Student: An arginine stands out on one target loop, just after a run of serines. It belongs to a uracil-DNA glycosylase family protein.
The target sequence is: MDFYYPNLNNDMWRIVGLLFFGDKDHFLNDTRKAFCREQIIDFLNEKGIALFDTASSIRRLQDNASDKFLEVVQPTDIAALLRQLPECRAIVTTGQKATDTLRAQLEVEEPKVGDYAEFVFEGRAMRLYRMPSSSRAYPLALDKKAAAYRIMYQDLQMVI
The starting minibinder is: PIRILIIPDPDAQPGGIGDRLIAEAGPMTEAEKNAFLETYTDEELENISMEEFWRRFREARAQ

Co-folded model of the target and the binder:
Amino acid sequence: MDFYYPNLNNDMWRIVGLLFFGDKDHFLNDTRKAFCREQIIDFLNEKGIALFDTASSIRRLQDNASDKFLEVVQPTDIAALLRQLPECRAIVTTGQKATDTLRAQLEVEEPKVGDYAEFVFEGRAMRLYRMPSSSRAYPLALDKKAAAYRIMYQDLQMVI
Amino acid sequence: PIRILIIPDPDAQPGGIGDRLIAEAGPMTEAEKNAFLETYTDEELENISMEEFWRRFREARAQ
């Protein structure tokens, strides 16, 4: 995928649409069958938001010729990312696996869902926000997910 | 300059467990999901896994 959360079964861009534009469908295209990649990228750049998954997937065709499968080969090196992003003060995880992967690499307490924990990265004061999953499979209504994300975005002074 | 780093959870990415659970349940409206959610307290929802929630959802739809 060219960007994260591209499918309609994910609420990430609906939450952003609600919070920043007053419209859960703000980022849907004219047919309502896909999200508008260019508008999302423009928004992310304007707000200073980067997304990197917990796996830098390298699809490996295994030499056992029995099959091909998509395999996560290497977890994302979070410290390396933070070093490339010197202005970054917050990490946001959107599920238990992302949180576990982060905490395997950084010394930080696990916050409750919807809350944050403070930590220090190489002298830099940081927050880890643990947010409810944006997946529509997550058992929480869109409005309640948006309420949790609003608090985080307000803390970071990105929305009023 | 990047101020926030969001780490997407693989369960919410294309092909993750979230997509599989939705596909297994079949077509569903947000209103239908919300009606089912309202049969639970907030505390119950905090303690249920996605897999168990969707198992119960499928059972409820089968009537």
């Amino acid at each position: 995928m060219d960007f994260y959360y591209p499918n309609l079964n994910n609420d990430m861009w609906r939450i952003v649409g609600l919070l920043f534009f007053g419209d859960k469908d703000h980022f849907l295209n004219d047919t309502r069958k896909a999200f508008c990649r260019e508008q999302i990228i423009d928004f992310l750049n304007e707000k200073g938001i980067a997304l990197f998954d917990t796996a830098s997937s390298i699809r490996r065709l295994q030499d056992n010729a029995s099959d091909k499968f998509l395999e996560v080969v290497q977890p994302t090196d979070i410290a390396a990312l933070l070093r490339q992003l010197p202005e970054c003060r917050a990490i946001v995880t959107t599920g238990q696996k992302a949180t576990d992967t982060l905490r395997a690499q950084l010394e930080v307490e696990e916050p409750k869902v919807g809350d944050y924990a403070e930590f220090v990265f190489e002298g830099r004061a940081m927050r880890l926000y643990r947010m409810p999953s944006s997946s529509r499979a997550y058992p929480l209504a869109l409005d309640k997910k948006a309420a949790a994300y609003r608090i985080m975005y307000q803390d970071l002074q990105m929305v009023i | 300059p990047i101020r926030i780093l969001i780490i997407p959870d693989p369960d919410a990415q294309p092909g993750g467990i979230g997509d599989r659970l939705i596909a297994e349940a079949g077509p569903m409206t947000e209103a239908e999901k919300n009606a089912f959610l309202e049969t639970y307290t907030d505390e119950e929802l905090e303690n249920i896994s996605m897999e168990e929630f969707w198992r119960r959802f499928r059972e409820a739809r089968a009537q």
How does the binder meet that arginine?

Tutor: That is target R136, and binder helices lie against its loop, while a binder strand pairs with target backbone elsewhere. Every structure and outcome here comes from computation, with no affinity measured. Each round is compared with the template, the best design so far.

Student: What does M28F do, in a binder loop?

Tutor: It gives a predicted gain and joins the template. Methionine has no steady target contact, whereas F28 rests against target R136 and makes a backbone hydrogen bond to it. An aromatic ring plausibly suits arginine's flat, charged end.

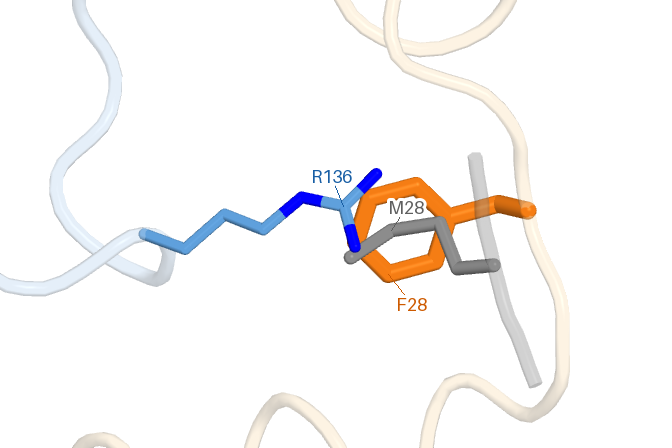
M28F beside target R136, with the old side chain gray, the new one orange and target residues blue. Only one of the repeated predictions is pictured each time, with dashes for its possible hydrogen bonds; the description keeps to bonds found in a majority of the models.

Student: And I22H, in the first helix?

Tutor: The predicted loss is large. Isoleucine lies against target R136 and A137; histidine touches N9 and R136 but leaves A137, and binder F28 loses its packing against R136. A polar ring probably fits this spot less well than a branched hydrocarbon.

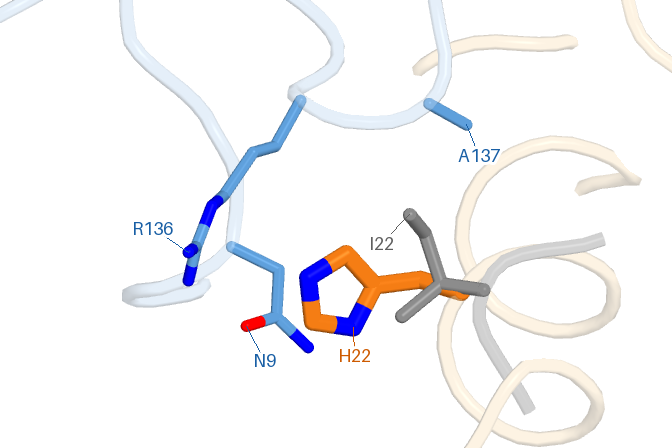
I22H with target N9, R136 and A137.

Student: How does P1L+I7M+K33W fare?

Tutor: It is predicted to diminish binding. Binder position 1 still touches target E87, and strand residue M7 adds contacts with target I78 and I91. In the second helix, however, tryptophan forfeits lysine's hydrogen bonds to the backbone of target R136 and Y138, and binder E30 loses its salt bridge to R136. Those losses may matter, but no substitution is isolated.

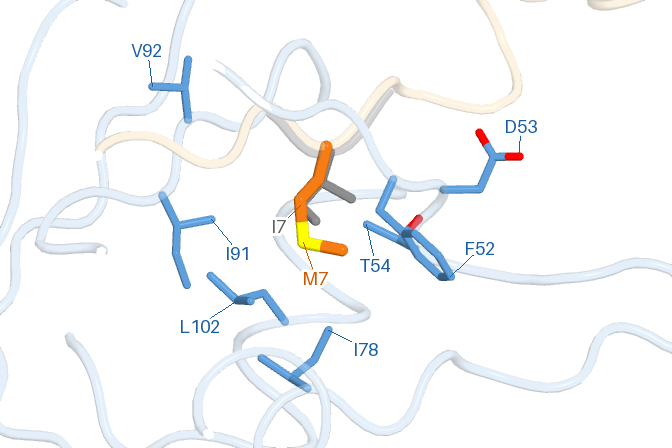
I7M among target F52, T54, I78, I91 and V92.

Student: What about E30L, in the second helix?

Tutor: That is predicted to be very damaging. Glutamate forms a salt bridge with target R136, while leucine finds no lasting partner, and binder F28 again loses its packing. The negative charge may hold the arginine where the ring can meet it.

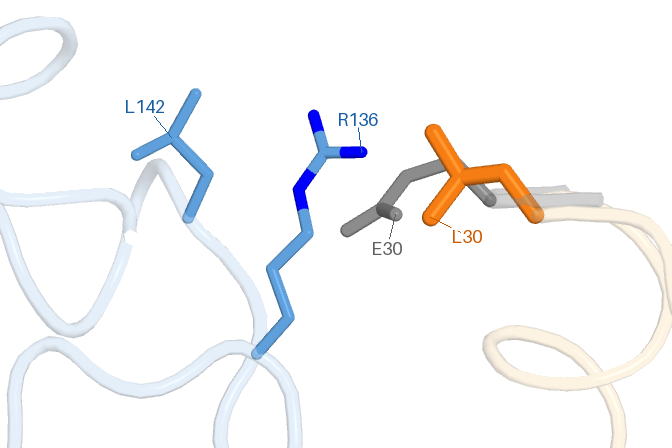
E30L near target R136 and L142.

Student: What happens with I2E+R3E+I7L?

Tutor: It is predicted to be tolerated, with no clear change, so the template stays. Binder position 2 trades target G48, A50, L85 and C88 for R89. Position 3 keeps its backbone bond to target R89, exchanging G48 and L156 for E87 and C88. Binder L7 gains nonpolar neighbours, including target F52, I78 and I91. These effects could be small or could cancel.

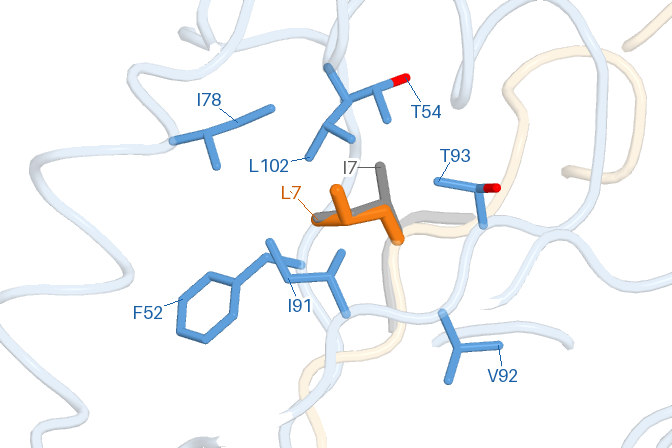
I7L among target F52, T54, I78, I91 and T93.

Student: And I2L+R3P+I6T?

Tutor: Together they are predicted to boost binding, and all are carried forward. Binder L2 gives up isoleucine's contacts and only grazes the target. P3 rests against target E87 and C88, replacing arginine's hydrogen bonds. T6 loses target I49 but keeps the backbone pairing with A50 and F52; like isoleucine, threonine is branched and suits a strand. Binder I7 and D9 gain backbone bonds to target T94, which may explain the gain, though no substitution can take sole credit.

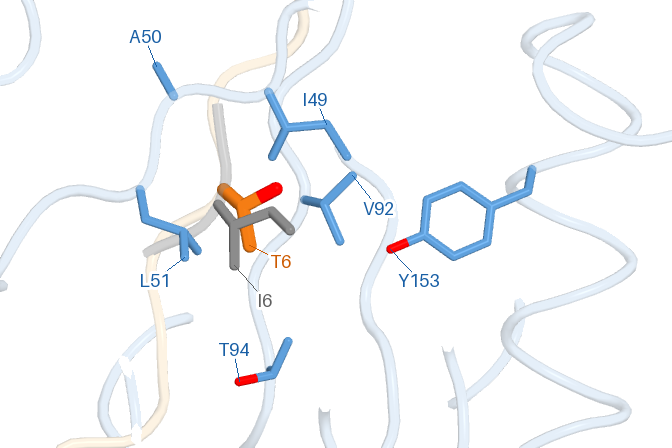
I6T with target I49, A50, L51, V92 and T94.

Student: What comes of P3H+Q13N?

Tutor: A predicted loss. Binder H3 keeps proline's contacts and adds a backbone bond to target G48, while the shorter N13 only brushes target Y5, where glutamine rests against it. Binder R20 gains a salt bridge to target D67, but binder I7 and D9 lose target I91 and G95, respectively. Either substitution could be responsible.

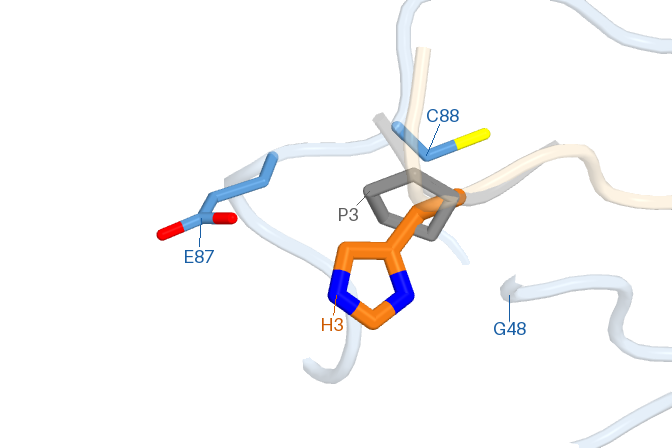
P3H with target G48, E87 and C88.

Student: And P3H alone?

Tutor: It too is predicted to be damaging, so a loss does not require Q13N. Histidine still touches target E87 and C88, now with a backbone bond to R89, and binder D9 again leaves target G95. The local contacts explain little; perhaps proline's rigidity helps position the strand.

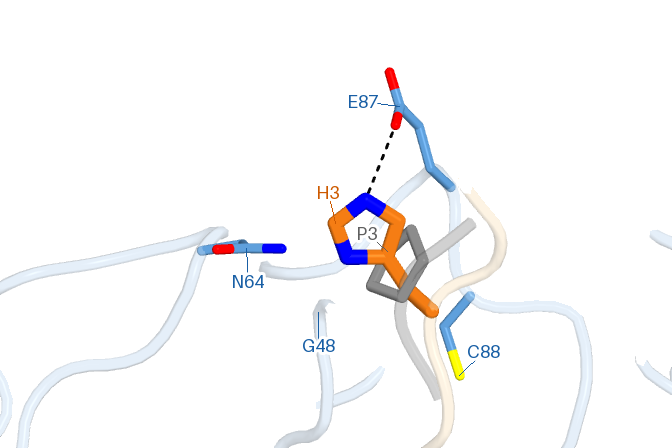
P3H near target G48, N64, E87 and C88.

Student: How about D11Y, in the loop after the strand?

Tutor: Predicted binding diminishes. Aspartate forms a salt bridge with target K97. Tyrosine touches K97 and D67 but cannot pair charges, and binder D9 loses its packing against target S133. Charge seems more useful here than bulk.

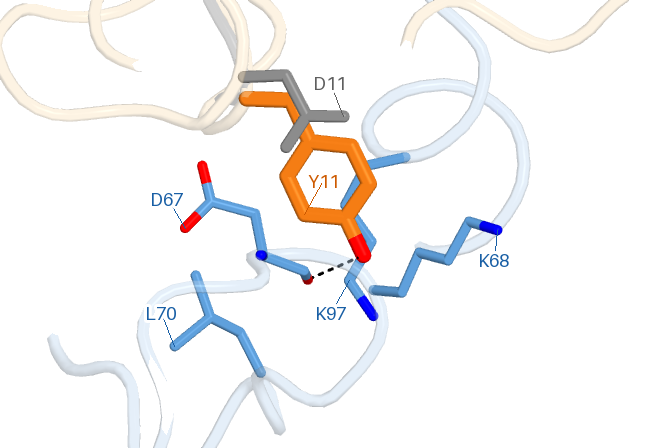
D11Y with target D67, K68, L70 and K97.

Student: What does L21M+K33S+L37S do?

Tutor: It brings a large predicted loss. Binder position 21 goes from slight contact with target A137 to nothing steady. S33 lacks lysine's bonds to the backbone of target R136 and Y138, and S37 only skims target P139, L140 and A141, which leucine covers. Binder E30 also loses its salt bridge. The serines are probably too short, although their separate effects are unknown.

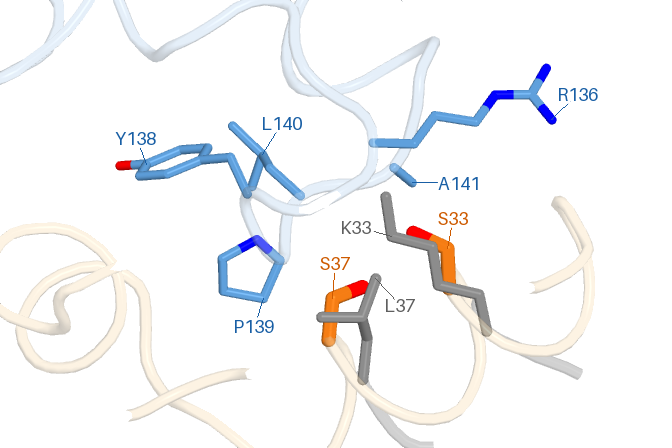
L37S and K33S along target R136, Y138, P139, L140 and A141.

Student: And G18Q+I22K+D42N?

Tutor: This is predicted to be very damaging, and the complex cannot be modelled with confidence. In the template, binder G18 sits near target S135 and A137, I22 touches target N9, R136 and A137, and D42 pairs with target K144. Added bulk, a positive charge near R136 and removal of the charge facing K144 are all possible causes, but there are no reliable new contacts to judge by.

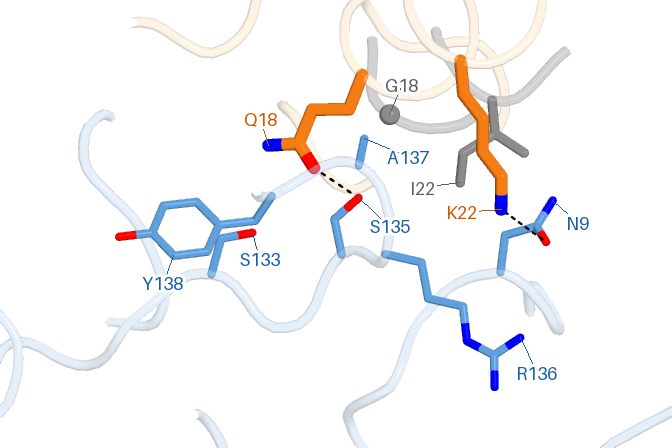
I22K and G18Q with target N9, S135, R136 and A137.

Student: What about M50N+F53H, in the fourth helix?

Tutor: The pair is predicted to diminish binding. Methionine lies against target A137 and Y138, which asparagine hardly reaches, while histidine keeps phenylalanine's contact with target P139. Binder F28 also loses its packing against target R136. This nonpolar patch probably prefers nonpolar partners, though the substitutions are not separated.

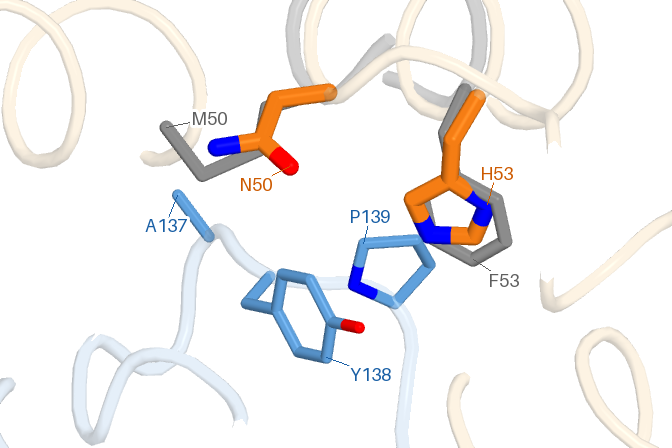
M50N and F53H against target A137, Y138 and P139.

Student: How does Q13I+I17L turn out?

Tutor: It is predicted to be advantageous and becomes the template. Binder position 13 leaves target Y5 and only grazes N7, while position 17, in the first helix, loses a faint contact with target K97. These contacts do not explain the gain. The strand does change partners: binder I4 now pairs with target K68 and touches F69, leaving G48 and A50, and binder P1 meets target K68.

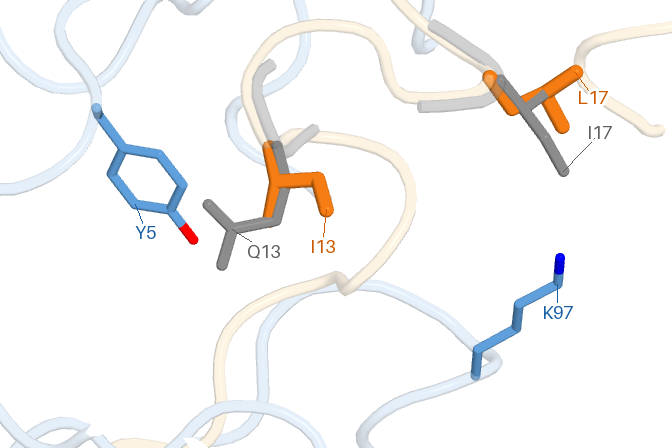
Q13I and I17L with target Y5 and K97.

Student: And F53L?

Tutor: The predicted loss is large. Leucine still touches target P139, but binder K33 loses its bond to target Y138 and now sits near the like charge of R136, while binder L37 leaves target A141. Aromatic rings stack well on proline. Since histidine also appears in a predicted loss, a large, nonpolar ring may be what supports this arrangement.

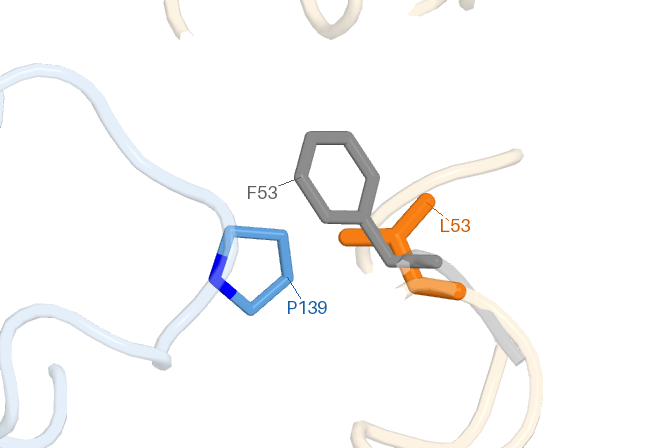
F53L beside target P139.

Student: What follows from T6I+P14R?

Tutor: Predicted binding falls sharply. Binder T6 pairs with the backbone of target L70 and V72, whereas I6 pairs with A50 and F52 and touches I49 and L51. Loop residue 14 exchanges proline's contacts with target M1, P6 and N7 for a salt bridge to D53. The pose shifts, and the binder's contacts with target K68 and F69 go. Either substitution might drive this.

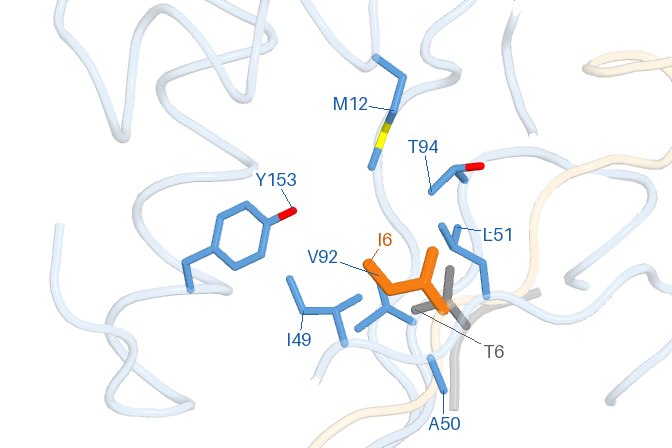
T6I among target M12, I49, A50, L51 and V92.

Student: And P3R+T6I?

Tutor: This gives a predicted loss. Binder R3 replaces proline's contacts with bonds to the backbone of target G48, R89 and L156. I6 again leaves target L70 and V72 for A50 and F52, even with binder P14 intact. Isoleucine may favor that earlier pairing, but T6I is never tested alone.

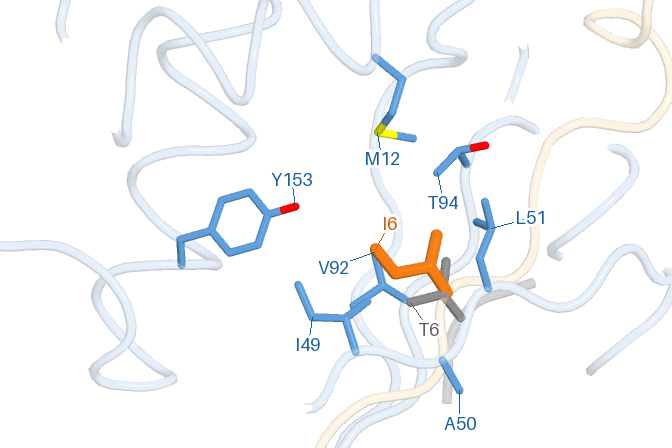
T6I with target I49, A50, L51, V92 and T94.

Student: What does P3H+K33F do?

Tutor: It is predicted to be damaging. Binder H3 adds target G48 to proline's contacts, while F33 only brushes target R136, without lysine's bonds to the loop backbone. The strand returns to target A50 and F52 despite keeping T6, so that switch does not require isoleucine. P3H alone gives a predicted loss on an earlier template, leaving K33F's share uncertain.

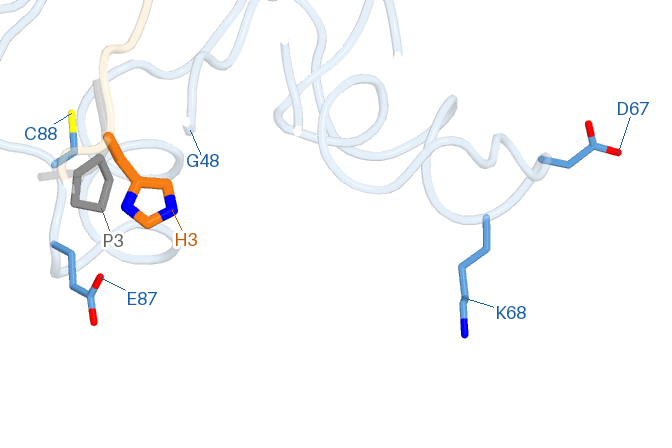
P3H near target G48, D67, K68, E87 and C88.

Student: Which design is best overall?

Tutor: The template carrying M28F, I2L+R3P+I6T and Q13I+I17L. It shows a large predicted gain over the start, with a confidently modelled interface.
Its sequence is: PLPILTIPDPDAIPGGLGDRLIAEAGPFTEAEKNAFLETYTDEELENISMEEFWRRFREARAQ

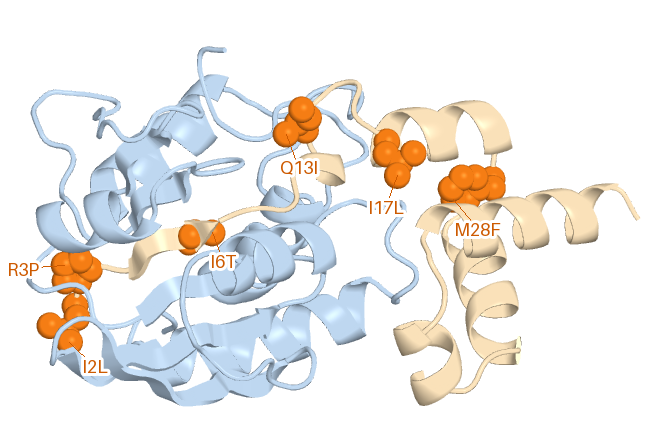
The final complex, with the target pale blue, the binder pale orange and side chains that differ from the start as orange spheres.

Student: So what does this target want from a binder?

Tutor: The predictions favor close coverage of the target loop from R136 to A141. That means an aromatic ring at binder 28 and a negative charge at 30 for target R136, a branched hydrocarbon at 22 for A137, and phenylalanine at 53 for P139. Evidence from combined substitutions also supports a long hydrogen-bond donor at binder 33 and nonpolar side chains at 37 and 50.

Elsewhere, they favor a strand that pairs with target K68 to V72 and A90 to T94, with proline at binder 3, probably threonine at 6, and a nonpolar side chain at 7. Binder 11 is best kept acidic for target K97; the case for an acid at 42, facing target K144, is less certain.

They argue against removing the charges at binder 11 and 30, placing histidine at 3 or 22, and shrinking the ring at 53. Extra contacts alone are a poor guide, since several designs add them and still show a predicted loss.